Side-chain swaps in a minibinder against a HicB family protein

The starting design was a 70-residue minibinder modelled against a HicB family toxin-antitoxin protein from Actinomycetes. All structures and outcomes here came from computer prediction, not from laboratory measurement.

Target sequence: MTDFTARVVRDGKFWFITVDGVDGATQARTVREIEPMARDYISIMLGLPESEIMLATHIQLPAGAQAHLDRMAALRRESARAQTEAAEESRSAARELKASGLTTREVGSLMGVSHQRAHQLLSA

Starting binder sequence: MSRREYLFQIDSPSEELKRLRELLSPSMELSFREDGGRVYVVLTAYDDTEETREQAREILKEIQEIIAKE

Here is the predicted structure of the unmutated complex.
Amino acid sequence: MTDFTARVVRDGKFWFITVDGVDGATQARTVREIEPMARDYISIMLGLPESEIMLATHIQLPAGAQAHLDRMAALRRESARAQTEAAEESRSAARELKASGLTTREVGSLMGVSHQRAHQLLSA
Amino acid sequence: MSRREYLFQIDSPSEELKRLRELLSPSMELSFREDGGRVYVVLTAYDDTEETREQAREILKEIQEIIAKE
Repeated sequence: MTDFTARVVRDGKFWFITVDGVDGATQARTVREIEPMARDYISIMLGLPESEIMLATHIQLPAGAQAHLDRMAALRRESARAQTEAAEESRSAARELKASGLTTREVGSLMGVSHQRAHQLLSA
Repeated sequence: MSRREYLFQIDSPSEELKRLRELLSPSMELSFREDGGRVYVVLTAYDDTEETREQAREILKEIQEIIAKE
């Protein structure tokens, strides 16, 4: 239940790792190794089981690259929300068509989906 | 991930730090590295066995104590 922050910078061919509040440093050869190396380092220096370590990793990237990654993540979140909302609207439309007296087959035809898909929308 | 390095920034290699080499098992090495105008003492562990981890912990404590006194 102890929170740690690892700060990571590229240093030649290695990633140099320090941890806030922990003396010294360690290194990782690849990005994939950063978290395990930092966790091991905290464990050995403080005598904590690795399962008790809550670790956040902060990798220093060029500012331009970081900005693009931030925008990409925001766009992905917007896309996921839009997909969820579209699915909700699809189910609502199917239900209204069915309630107006249409058969499941007619619902599918009007919505441009298969009979099977229309049935799935109405069963959710 | 068997090889591990533990680095501590120092002003210069002291005799106390150099003497720690005498305590090392064959699975470990103590060295001094200069990088970017900074000097480090580096403990390298060549395996991650529990025996090596226990020994490394003891050496790391010694390094910290020596650095704190200086």

The binder's first strand ran alongside the target's A25 to Q27, held by backbone hydrogen bonds from E5 and L7. Binder residues R4, Y6 and F8, together with the second helix, faced a target helix carrying D40, Y41, I44 and M45. The binder's second and third strands reached toward the target's D11, F16 and Q27. Each step was compared with the parent, the best design up to that point.

The first step, Q64->R, conferred no change in predicted binding. In the binder's second helix, glutamine had rested against the target's M45. Arginine kept that contact and added a salt bridge to the target's D23. An exposed ion pair may gain little over the same charges surrounded by water.

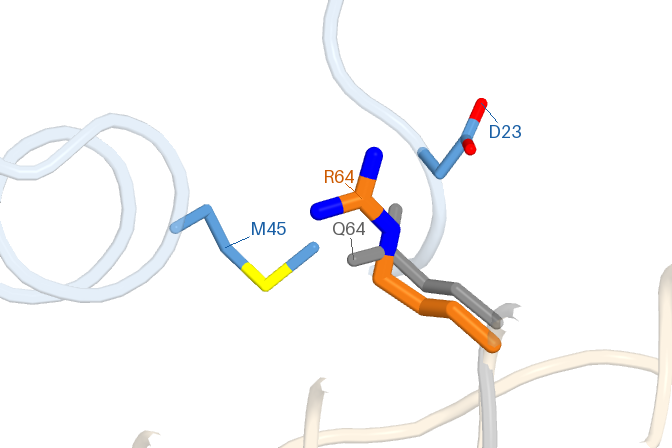
Q64->R beside target D23 and M45, with the old side chain gray, the new one orange and target residues blue. In every panel, a dashed line is a polar contact in that particular model; the text goes by what most predictions agree on, which may be fewer bonds.

M1->R, placed in the parent, left modelled binding where it was. The methionine at the binder's tip had lain against the target's P36 and M37, whereas arginine only grazed the target's E33. Binder R4 picked up a contact with M37, perhaps offsetting the loss.

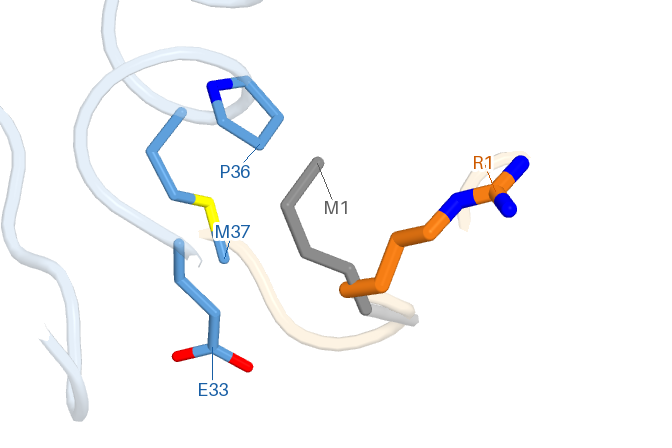
M1->R with target E33, P36 and M37.

The M1->Y/L7->V variant was predicted to bind worse. Tyrosine found no lasting partner. In the first strand, valine kept the backbone hydrogen bond to the target's A25 and reached its F16, but lost leucine's contact with its T26. The shorter, branched side chain may have fitted less well, although the two swaps were not separated.

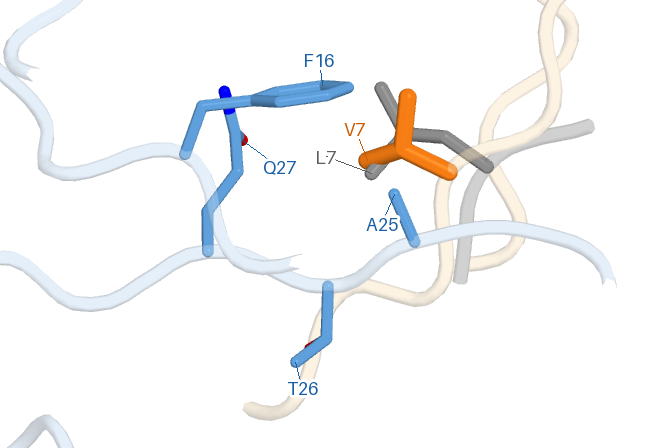
L7->V with target F16, A25, T26 and Q27.

Judged against the parent, M1->W/R4->E diminished predicted binding. Tryptophan made no sustained contact, and glutamate replaced the salt bridge to the target's D40 with a close pair of negative charges. Binder S2 gained a hydrogen bond to the target's E33, but binder Y6 lost its bond to D40, and contacts with the target's F16 and I44 thinned. Repulsion was a plausible cause, though the tryptophan could have contributed.

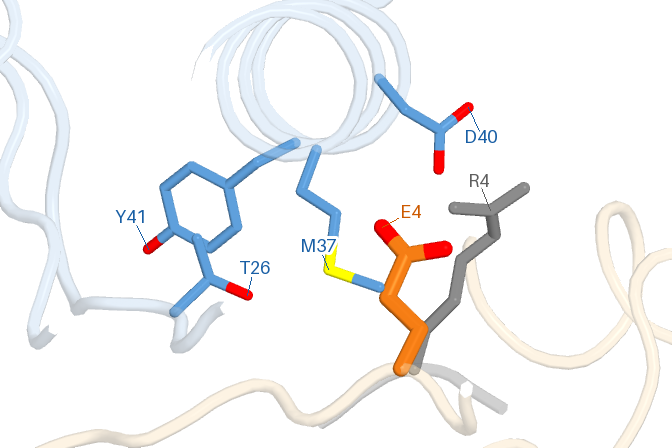
R4->E with target T26, M37, D40 and Y41.

R4->K/L60->F shifted modelled binding sharply downward. The variant could not be placed reliably on the target, so its contacts were unknown. Lysine retained the charge that had paired with the target's D40, but lacked arginine's reach and forked hydrogen-bonding group. Phenylalanine might also have crowded the target's I44 and M45, where leucine had nestled.

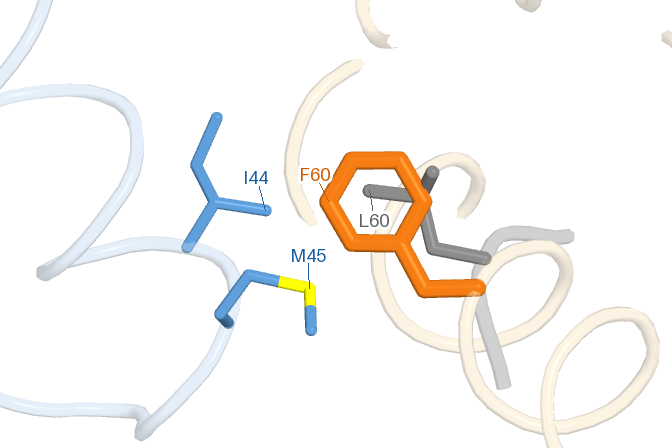
L60->F with target I44 and M45.

The R4->L variant was predicted to bind far worse, and its position on the target was uncertain. Leucine could offer nonpolar surface but no salt bridge to the target's D40. Because this swap came alone, it showed how heavily the modelled interface depended on that arginine.

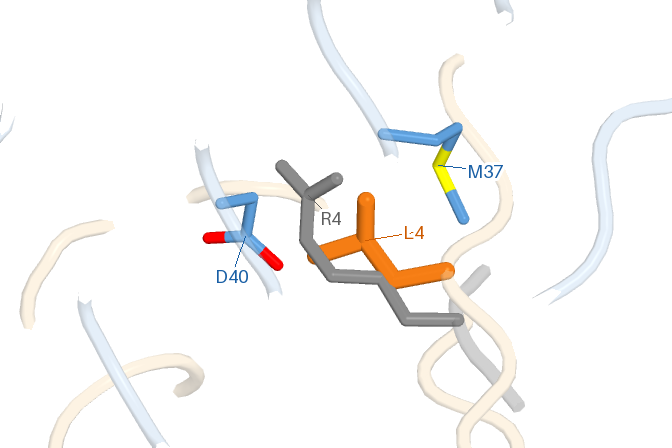
R4->L with target M37 and D40.

Against the parent, M1->F/R3->M/Y6->D/R57->W greatly diminished predicted binding and left no dependable arrangement to inspect. Replacing binder R3 removed a positive charge near the target's R29. However, aspartate put a negative charge where tyrosine had bonded to the target's D40, and tryptophan added bulk where arginine had touched the target's I44. No single swap could be blamed.

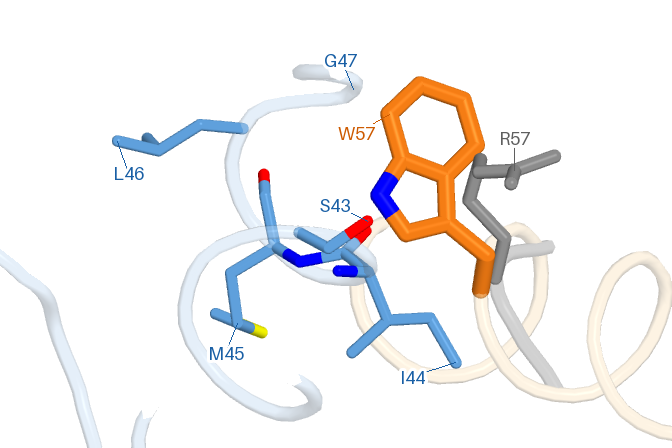
R57->W, laid onto the parent's pose, with target S43, I44, M45, L46 and G47.

Y6->K, placed in the parent, shifted computed binding steeply downward, with no well-defined complex. Tyrosine had done two jobs, hydrogen bonding to the target's D40 while its ring lay against the target's Y41 and I44. Lysine complemented D40 in charge, but a flexible chain presumably could not fill the ring's place.

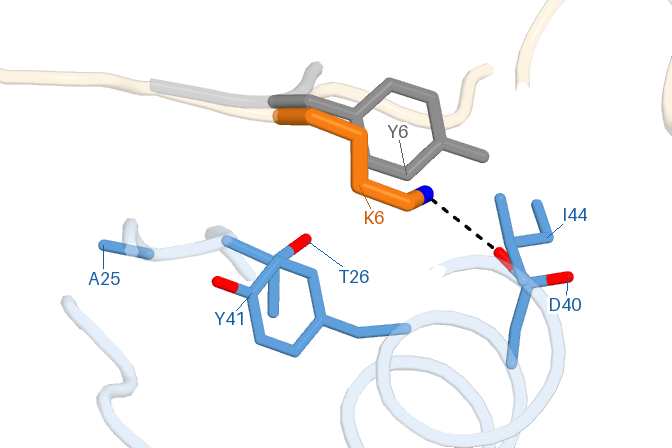
Y6->K with target A25, T26, D40, Y41 and I44.

The R33->Q/Y40->F variant was predicted to bind better and became the parent. In the binder's third strand, phenylalanine met the target's F16 just as tyrosine had. In the second strand, glutamine did not keep arginine's hydrogen bond to the target's Q27, which now bonded to binder E5. Binder R4 also touched the target's M37. The change of partner at Q27 may have helped, but neither swap was tried alone.

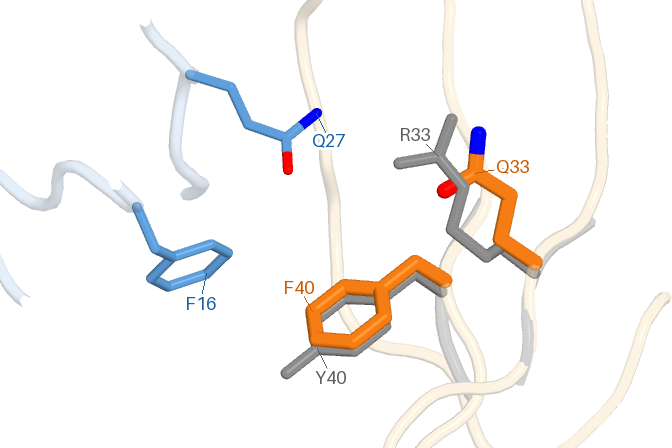
R33->Q/Y40->F with target F16 and Q27.

Judged against this parent, E5->D improved predicted binding and was carried forward. Aspartate preserved both the backbone hydrogen bond to the target's T26 and the bond to its Q27, and it now also sat snugly against Q27. Shortening the side chain by one carbon probably held the carboxylate closer to its partner, with less flexibility to lose on binding.

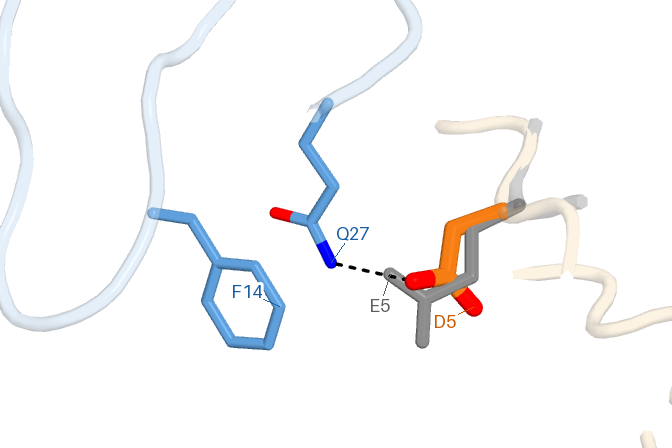
E5->D with target F14 and Q27.

D5->Q shifted modelled binding unfavorably. The backbone bond to the target's T26 survived, but all contact with its Q27 disappeared. Glutamine is as long as glutamate, which had managed that hydrogen bond, so length alone was an unlikely explanation. The site seemed to prefer a carboxylate, ideally on a short stem.

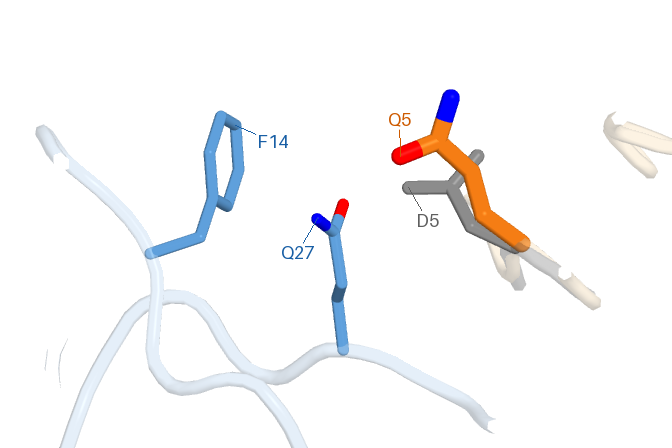
D5->Q with target F14 and Q27.

The V39->L/Q64->R variant was predicted to bind about as well as the parent, which was retained. Binder position 39, in the third strand, stayed clear of the target with either residue. Q64 by now formed a hydrogen bond to the target's D23, so arginine merely exchanged one polar link for a salt bridge while still touching the target's M45.

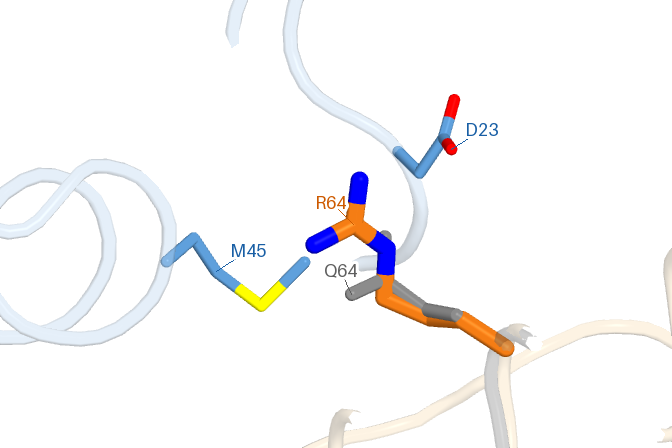
Q64->R with target D23 and M45.

Against the parent, D35->S/F40->Y conferred no change in predicted binding. Serine turned a like-charge encounter with the target's D11 into a hydrogen bond, and tyrosine kept the ring contact with the target's F16. Meanwhile, binder L60 lost touch with the target's M45. The effects may have cancelled, or each may have been small.

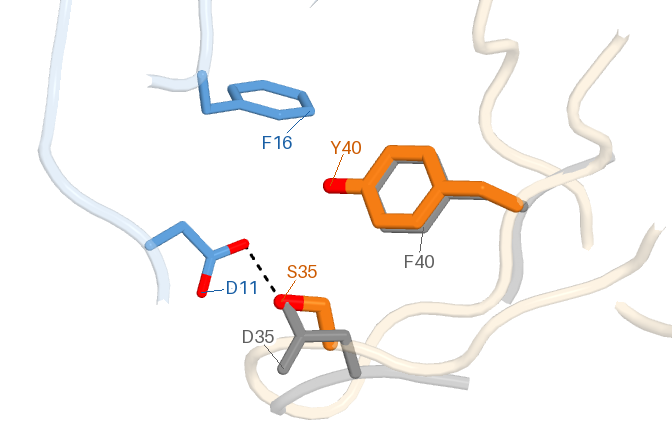
D35->S/F40->Y with target D11 and F16.

Q64->R, placed alone in this parent, left computed binding where it was. A salt bridge again replaced the hydrogen bond to the target's D23, and the contact with its M45 remained. Either long polar side chain appeared adequate here.

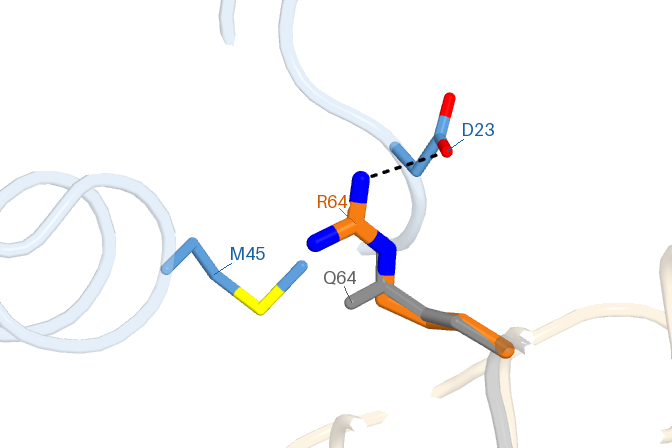
Q64->R with target D23 and M45.

The R4->A/Y6->V/F40->H/A56->V variant was predicted to bind far worse and gave no trustworthy placement. It removed both first-strand side chains that had bonded to the target's D40, which probably sufficed, given the earlier single swaps at those positions. Any effect of histidine near the target's F16, or of valine near its I44, was hidden.

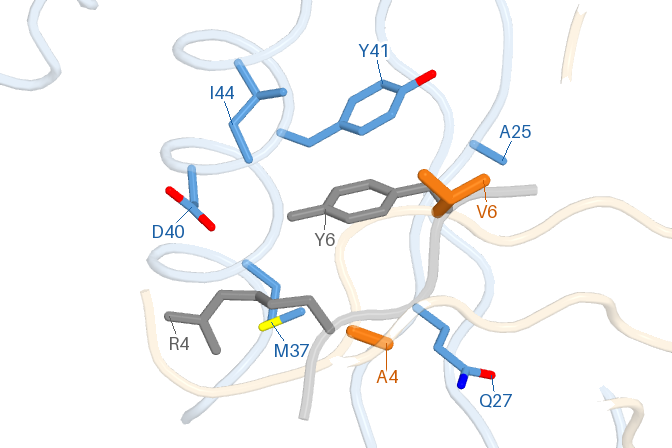
R4->A and Y6->V with target A25, Q27, M37, D40, Y41 and I44.

Judged against the parent, D11->L/D35->S/A56->V/Q64->R improved predicted binding, and all four swaps were kept. The binder's own position 11, in a loop, had no regular contact before or after. Serine replaced the repulsion at the target's D11 with a hydrogen bond. In the second helix, valine pressed against the target's I44, which alanine had only brushed, while binder L60 lost its contacts with I44 and M45. Arginine lay along the target's D23 and M45 and formed a salt bridge with D23. Better coverage of I44 was an attractive explanation, since Q64->R alone and D35->S in a pair had been neutral, but no variant isolated the valine.

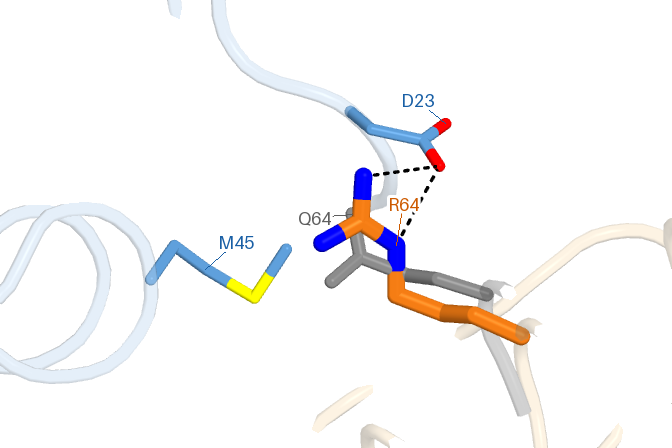
Q64->R with target D23 and M45.

This design was the best overall, with a confidently modelled interface and far better predicted binding than the start. It carried E5->D/D11->L/R33->Q/D35->S/Y40->F/A56->V/Q64->R. In its final model, binder Q33 did form a hydrogen bond to the target's Q27.

Final binder sequence: MSRRDYLFQILSPSEELKRLRELLSPSMELSFQESGGRVFVVLTAYDDTEETREQVREILKEIREIIAKE

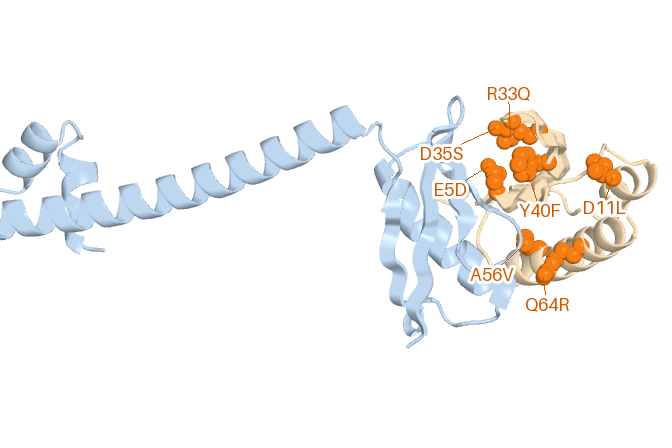
The final complex, with the target pale blue, the binder pale orange and side chains that differ from the start as orange spheres.

Taken together, the predictions favored a binder strand paired with the target's A25 and T26, with arginine at position 4 to engage the target's D40 and tyrosine at position 6 to bond to D40 and cover Y41 and I44. They favored aspartate at position 5 against the target's Q27. With less certainty, they supported leucine at 7, an aromatic ring at 40 against the target's F16, glutamine at 33, serine at 35 facing the target's D11, and valine at 56 against its I44. Binder position 64 accepted glutamine or arginine, and position 1 methionine or arginine. The changes to avoid were glutamine at position 5, a negative charge facing the target's D40 and, above all, loss of the binder's R4 or Y6, since every variant lacking either was predicted to bind less well.